# Substitutions in an antibody Fv against a DUF1488 family protein

The target was a DUF1488 family protein from Lichenihabitantaceae.

Target sequence: MPLTHIDEPGEVDAFGVRFTMEERGHRVRCHVFRSAITATADRRAASDADLLEMFQACRGVLERHASSLYDAGHRNPWIEAIVIRT

Starting Fv (H: heavy, L: light; each chain numbered sequentially, target residues unprefixed): VH: QVQLVQSGAEVKKPGASVKVSCKASGYTFTDYMMNWVRQATGQGLEWMGGMFIKYGDTGYAQKFQGRVTMTTNTAISTAYMELSSLRSEDTAVYYCVRSRFKRYGGSYSERLDPWGQGTLVTVSS VL: QSVLTQPPSASGTPGQRVTISCSGSSSNIGDYGVSWYQQLPGTAPKLLIYSNNQRPSGVPDRFSGSKSGTSASLAIGGLQSEDEADYYCAALDDSGSWYAVFGGGTRLTVL

Predicted starting complex, target first:
Amino acid sequence: MPLTHIDEPGEVDAFGVRFTMEERGHRVRCHVFRSAITATADRRAASDADLLEMFQACRGVLERHASSLYDAGHRNPWIEAIVIRT
Amino acid sequence: QVQLVQSGAEVKKPGASVKVSCKASGYTFTDYMMNWVRQATGQGLEWMGGMFIKYGDTGYAQKFQGRVTMTTNTAISTAYMELSSLRSEDTAVYYCVRSRFKRYGGSYSERLDPWGQGTLVTVSS
Amino acid sequence: QSVLTQPPSASGTPGQRVTISCSGSSSNIGDYGVSWYQQLPGTAPKLLIYSNNQRPSGVPDRFSGSKSGTSASLAIGGLQSEDEADYYCAALDDSGSWYAVFGGGTRLTVL
């Protein structure tokens, strides 16, 4: 089952941004590495606040990747830079 | 046969820095996360930070942000942790520990194995 | 204090079964797997249990783990004197800041 968007902000953590999606009301924690955000946005982040803005700007793309990983059996998707570049 | 071997004990004065090395063998170094955990004498375990080595994604616990730097030399399968502005409270055994990580977007794992033998760092005036 | 709560001590006699609890929250044990570590005096921690109830190779089956809701338990059956050690639980945590978290440790005494 594909994941669907929840209108909740992402949160910066030690490695990038964590965010929540859902499957039929079931909450699924997702993660994106800092390097994957910068690869998607094609620039470096100046701060944690900027990283979060970059995530929000690219969120649609990143959420489609999270949904694809979930469909492939990853219970808590982690988006790496290599996924973005393919 | 999977093994982490750390550099030897260090004695430092307050305000100095220390750099601990951790050499990995018996597995593909870049396929895993390397973590650093410390333990003051008679105290519990404290996660300091870690690195997903393949793309260099590094994260630090907030308590250590600004004082700790974690790096690697992948050619020799070695991780490093440097802690600056040392205080007496930093006296502890410092461990490197591998965590399992499912490649290609896998879940972060709570499985910490193996541990290095530990490096005692003593900070005294 | 520690994000995961363990009793500071536990005890048993040889041959008995002892359990050690680990209490967390929905942001760690509720969503993520639990691991358990044995630390003998003067040594590095050793993995006993991962993914709630999985034993790595070389760990005797008298060590078992379980999880219910936001709590986990390590059980040690057929208690032996060499089981006298400190025991730690660990999990990922995703509240406020992402990091691995440990319990405060339980000192097991074999009487």

All structures and outcomes below are model predictions, and none was measured in an experiment.

## H:D57Q

H:D57, in CDR-H2, packed against target F33 and S35 and hydrogen-bonded to the serine's side chain and backbone. Glutamine was predicted to be strongly damaging. It still reached F33 and the S35 side chain but lost the backbone bond, suggesting that this helix start suited a short carboxylate better than a longer amide.

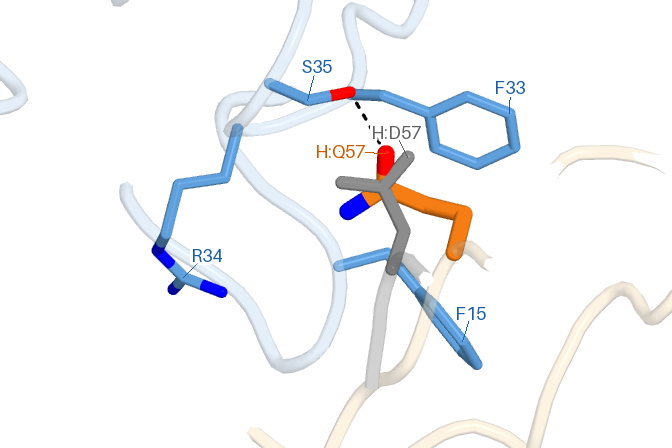
H:D57Q near F15, F33, R34 and S35, with the old side chain gray, the new one orange and target residues blue. In every panel, a dashed line is a polar contact in that particular model; the discussion ignores those that don't recur across predictions.

## H:D57A

The next mutant trimmed the same S35-bonding aspartate to alanine. This was predicted to be strongly deleterious, and no reliable binding mode emerged. A methyl group cannot accept hydrogen bonds, which probably left CDR-H2 unanchored.

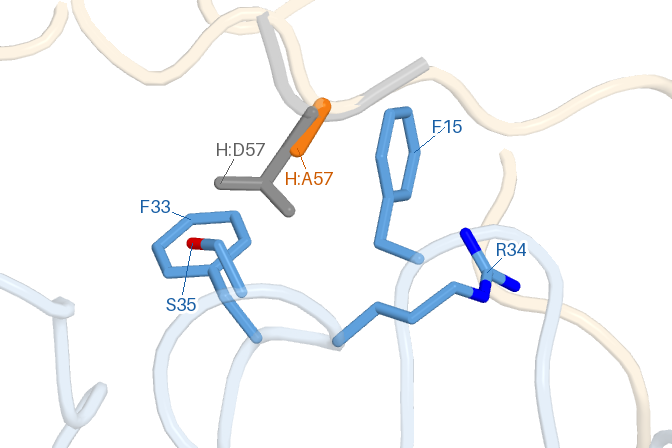
H:D57A laid onto the earlier design's pose, with target F33, R34 and S35.

## H:Y55S, H:D57R and H:G59S

In CDR-H2, H:Y55 lay against A81 and I82, H:D57 held S35, and H:G59 grazed A14 and F15. The combination was predicted to be damaging. The Fv shifted, H:S55 had no stable contact, and H:R57 formed a salt bridge with D48 while pressing against positively charged R34. Repulsion and lost packing may both have contributed.

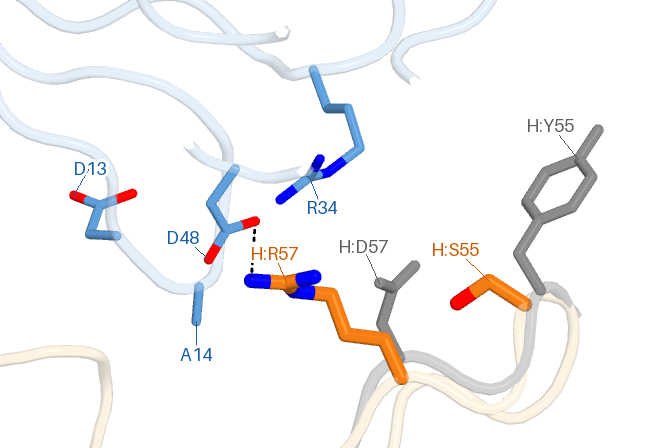
H:D57R and H:Y55S near target R34 and D48, with the old binder laid onto the new pose.

## H:T58R, L:D94N and L:S97T

The backbone of H:T58 bonded to R34. In CDR-L3, L:D94 bonded through its backbone to R18 and packed against R29, while L:S97 brushed R18. Together the substitutions were predicted to be deleterious. L:N94 preserved the aspartate's contacts, but H:R58 lost the R34 bond and L:T97 made no lasting contact. Adding net positive charge near these arginines was a plausible cost.

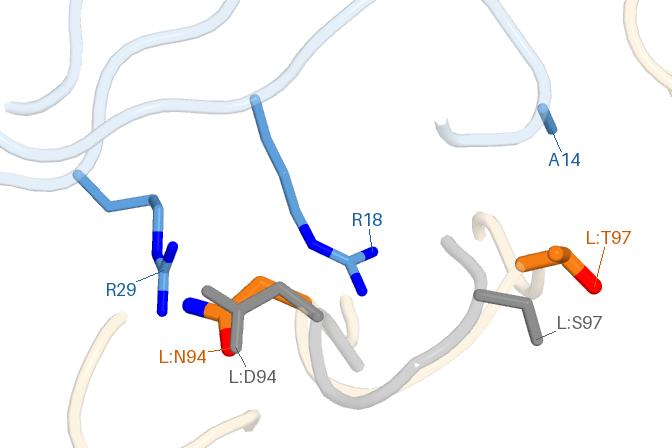
L:D94N and L:S97T with target A14, R18 and R29.

## H:D57G, H:Y104G and H:G106S

This mutant altered the aspartate at S35 and two CDR-H3 residues: H:Y104, which rested on I82, and H:G106, which skimmed H74, W78 and E80. It was predicted to be severely damaging and could not be placed reliably. Losing the aspartate might have sufficed, although the substitutions were not separated.

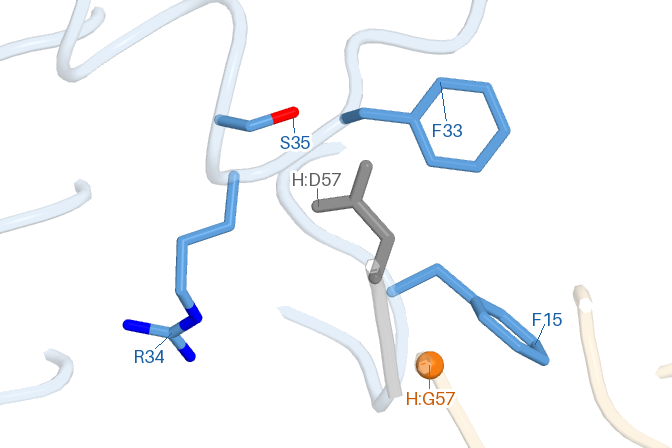
H:D57G with target F15, F33, R34 and S35.

## H:M33W, H:G106L and H:Y108L

H:M33, in CDR-H1, packed against F15, H:G106 made only glancing contacts, and H:Y108 lay on W78. The set was predicted to be deleterious. H:W33 reached F15 and F33, H:L108 kept W78, and H:L106 found no steady partner. H:F52 lost both target phenylalanines, so the bulky tryptophan may have displaced useful packing.

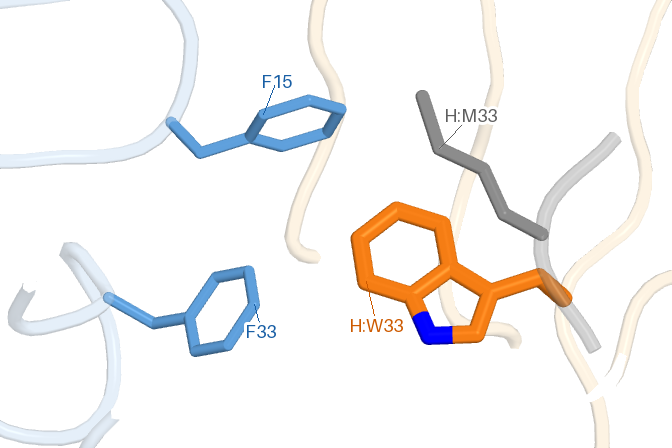
H:M33W with target F15 and F33.

## L:Y32F

L:Y32, in CDR-L1, only brushed target H31. Removing its hydroxyl was predicted to be neutral, and the starting design remained the incumbent. Phenylalanine grazed N76 instead, consistent with a position that contributed little in this pose.

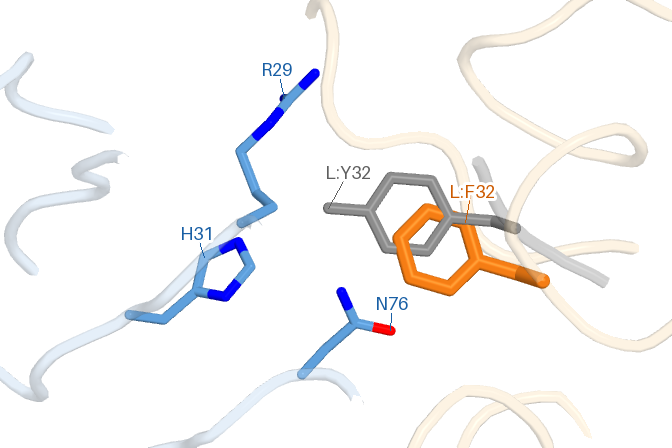
L:Y32F with target R29, H31 and N76.

## H:Y108P

Proline replaced the CDR-H3 tyrosine that packed against W78. The substitution was predicted to be advantageous, and this mutant became the incumbent. H:P108 still met W78, while the H:Y104 backbone gained a bond to H74 and L:D94 gained one to H31. Proline's restricted backbone may have settled the loop in a more favorable shape.

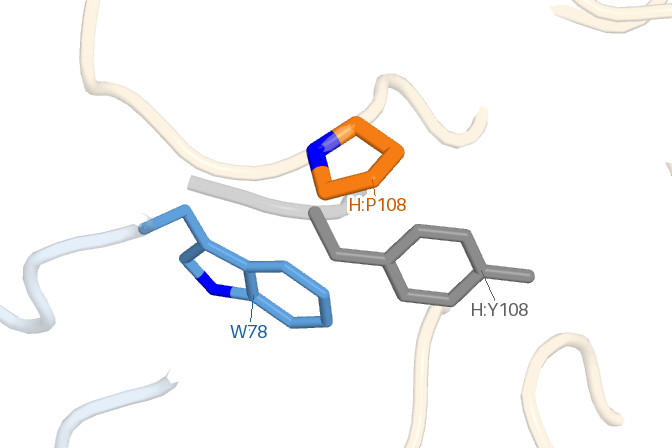
H:Y108P with target W78.

## H:G106D, H:P108Y and L:W98F

In the incumbent, the H:G106 backbone bonded to H74, H:P108 touched W78, and L:W98 had no stable contact. These substitutions, including the return to tyrosine, were predicted to be beneficial and were all carried forward.

H:D106 packed against R75, forming a salt bridge and a backbone-to-backbone hydrogen bond. H:Y108 bonded to H74 and packed against H74 and W78, while L:F98 made no steady contact. H:R103 and H:S107 gained bonds to H74 and R75, respectively. Better polar and charge pairing with this target loop was a likely explanation, but no substitution could be credited alone.

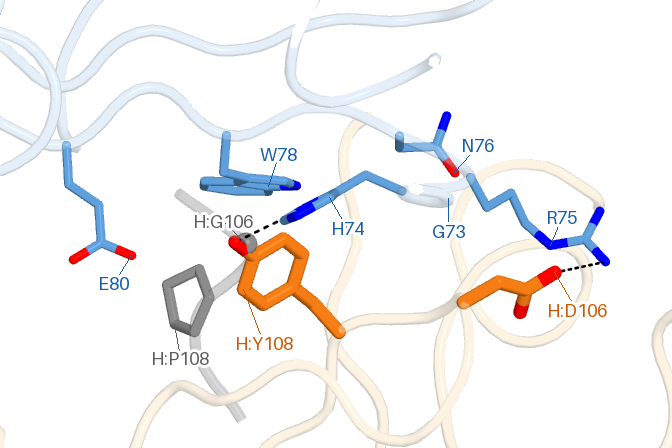
H:G106D and H:P108Y near target H74, R75 and W78, with the old binder laid onto the new pose.

## H:S107E

H:S107 hydrogen-bonded to R75 from CDR-H3. Glutamate there was predicted to be damaging. Despite its complementary charge, it scarcely reached R75, the pose moved, and H:R103 lost H74. A second, longer acid beside H:D106 may not have fitted.

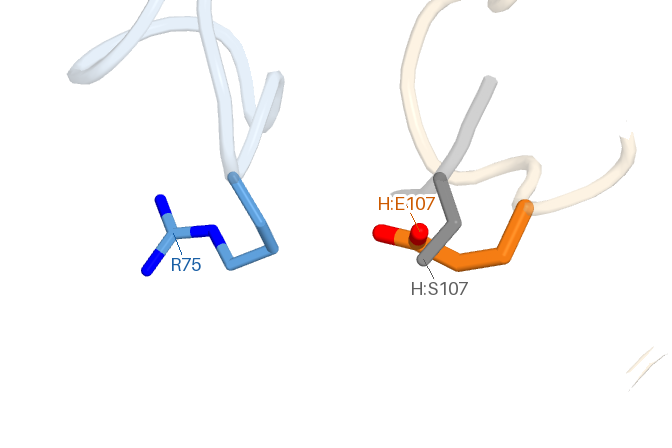
H:S107E with target R75.

## L:Y99Q

L:Y99, in CDR-L3, packed against F15 and W78. The glutamine mutant was predicted to be deleterious. L:Q99 held neither, probably because a flexible amide could not replace a broad ring against these aromatics.

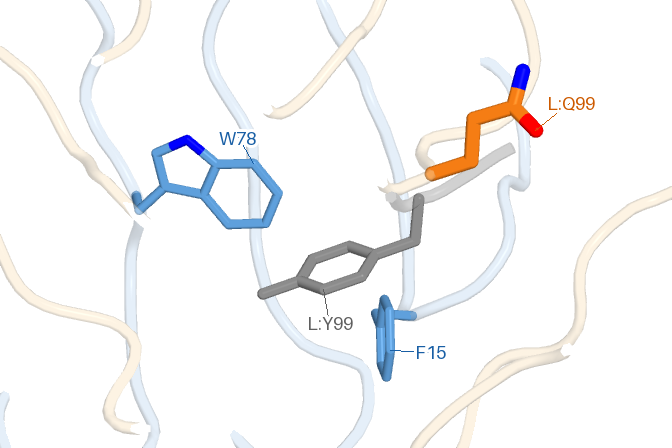
L:Y99Q with target F15 and W78.

## H:M33Q, H:G50W and L:D94E

H:M33 packed against F15, which H:G50 in CDR-H2 merely grazed. L:D94 bonded to R18 and H31 and formed a salt bridge with R29. This mutant was predicted to be strongly damaging. H:W50 reached F15 and F33, but H:Q33, H:W47 and H:F52 all lost F15, suggesting crowding. L:E94 kept R18 and R29 but gave up H31.

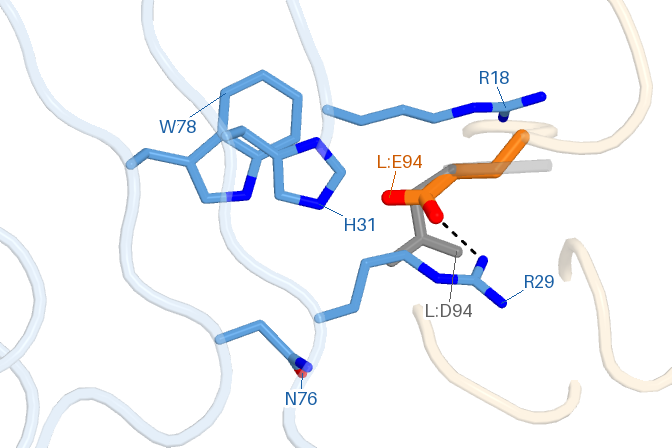
L:D94E with target R18, R29 and H31.

## L:A100S

L:A100, in CDR-L3, had no stable target contact. Serine was predicted to be tolerated, without displacing the incumbent. It made no steady contact either, as expected of a small change away from the target.

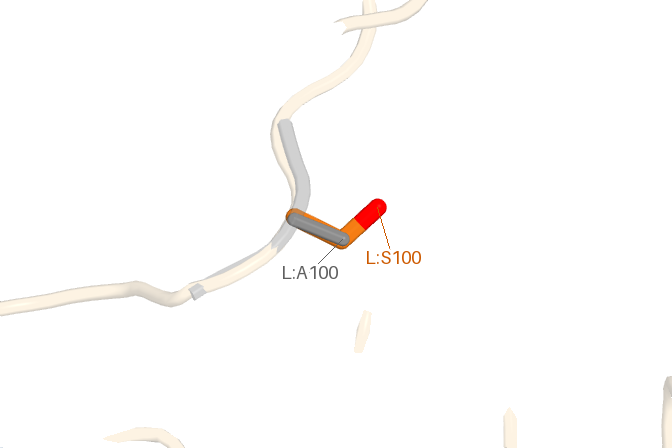
L:A100S, with no target residue close enough to draw.

## H:F101I, L:D31S and L:G96D

H:F101, in CDR-H3, packed against F33 and W78. L:D31, in CDR-L1, formed a salt bridge with R29 and touched R75 and N76, while L:G96 skimmed D13 and R18. Jointly the substitutions were predicted to be severely deleterious. H:I101 kept only W78, L:S31 just brushed N76, and the L:D96 backbone bonded to R18. That bond apparently could not offset the lost packing and charge pairing.

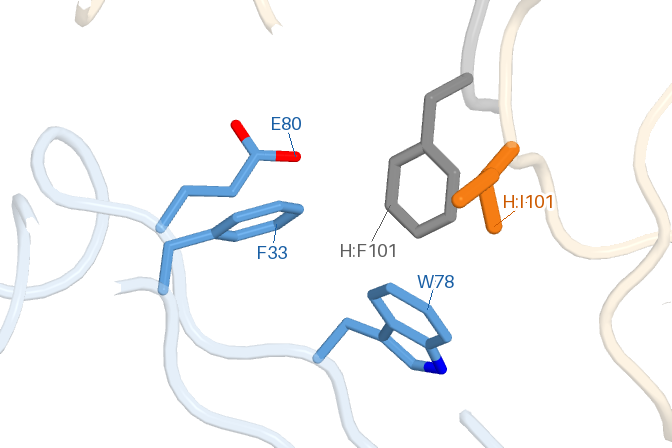
H:F101I with target F33, W78 and E80.

## L:D31E

Here the aspartate beside R29, R75 and N76 was lengthened on its own. The change was predicted to be damaging. Glutamate bonded to N76 but lost the R29 salt bridge, and the H:D106 bridge to R75 also disappeared. Side-chain length therefore seemed to matter even with the charge conserved.

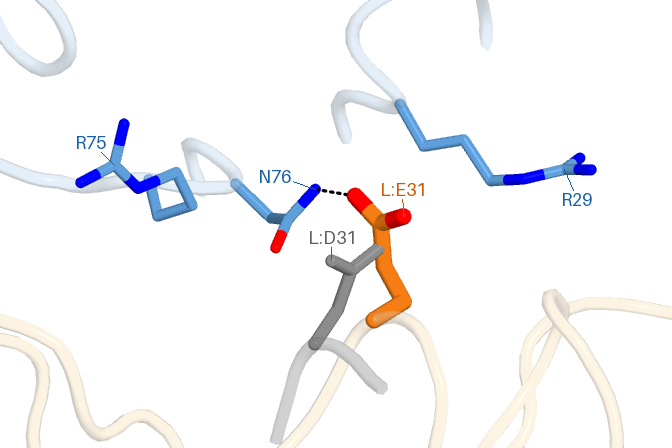
L:D31E with target R29, R75 and N76.

## H:L112F

H:L112, near the end of CDR-H3, had no lasting target contact. Phenylalanine was predicted to be advantageous, making this mutant the incumbent. It had no lasting contact either, so the contacts did not explain the gain; better support of the loop was one possibility.

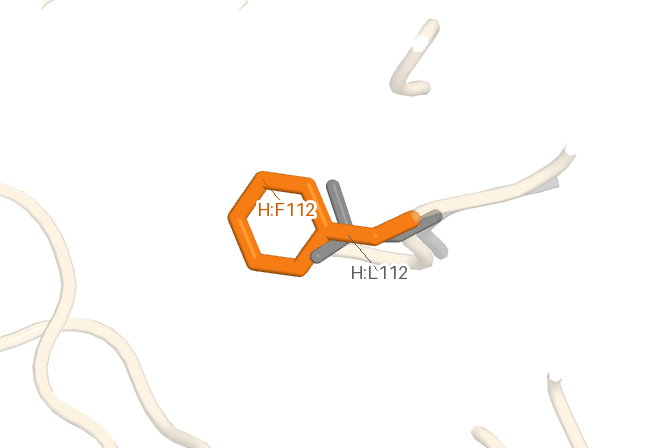
H:L112F, with no target residue close enough to draw.

## L:Y32H

By this stage, L:Y32 hydrogen-bonded to H31 and W78 and packed against N76 and W78. Histidine was predicted to be deleterious. It only grazed W78, probably being too short for these contacts. The earlier tolerance of phenylalanine dated from before they had formed.

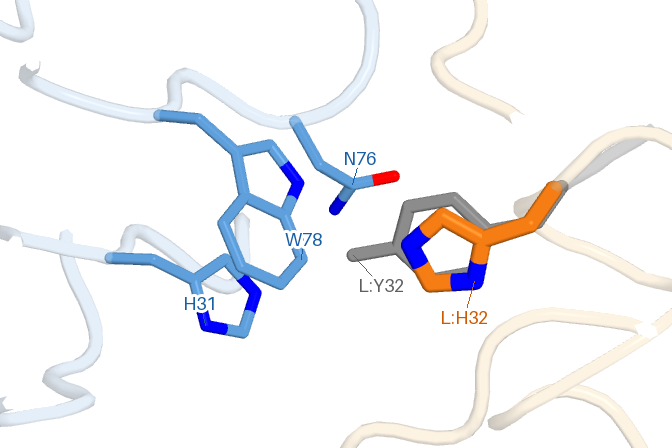
L:Y32H with target H31, N76 and W78.

## H:D57Q, H:F101I and H:R103E

H:D57 held S35, H:F101 lay against F33 and W78, and H:R103 bonded to H74. Replacing them together was predicted to be strongly damaging, and no dependable pose was found. H:D57Q had already been costly alone, so the roles of the other substitutions remained unresolved.

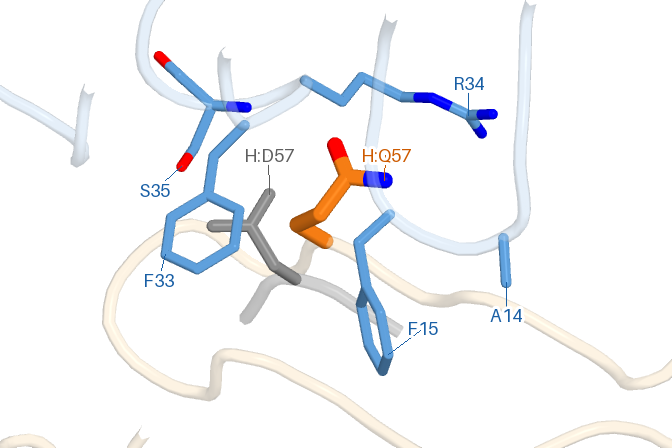
H:D57Q with target F15, F33, R34 and S35.

## The resulting design and the target's preferences

The best design carried H:G106D, H:L112F and L:W98F, with H:Y108 restored. It was predicted to be far better than the starting Fv, and its interface was modelled with confidence.

Final sequence: VH: QVQLVQSGAEVKKPGASVKVSCKASGYTFTDYMMNWVRQATGQGLEWMGGMFIKYGDTGYAQKFQGRVTMTTNTAISTAYMELSSLRSEDTAVYYCVRSRFKRYGDSYSERFDPWGQGTLVTVSS VL: QSVLTQPPSASGTPGQRVTISCSGSSSNIGDYGVSWYQQLPGTAPKLLIYSNNQRPSGVPDRFSGSKSGTSASLAIGGLQSEDEADYYCAALDDSGSFYAVFGGGTRLTVL

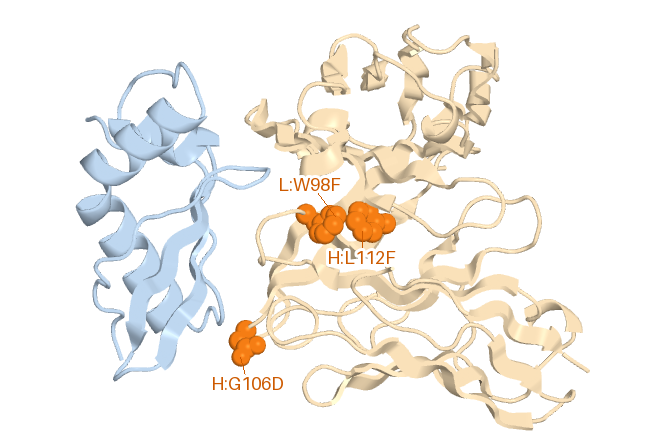
The final complex, with the target pale blue, the binder pale orange and side chains differing from the start as orange spheres.

The predictions favored a short acid at H:57, hydrogen-bonded to S35, with the H:T58 backbone holding R34. Every mutant that replaced this aspartate lost ground. Target F15, F33 and W78 were best covered by hydrophobic, mostly aromatic side chains: H:M33, H:W47, H:F52, H:F101, H:Y108 and L:Y99.

Around target H74, R75 and N76, the favored arrangement had aspartates at H:106 and L:31, serine at H:107, and hydrogen-bonding side chains at H:R103 and H:Y108. L:Y32 and L:D94 bonded to H31, with the latter also meeting R18 and R29. Phenylalanine was preferred to leucine at H:112, away from the target.

The predictions argued against glutamate at L:31 or H:107, glutamine at L:99, and histidine at L:32. Arginine near R34 and added tryptophans beside F15 also appeared unfavorable, although they were tried only in combination with other substitutions.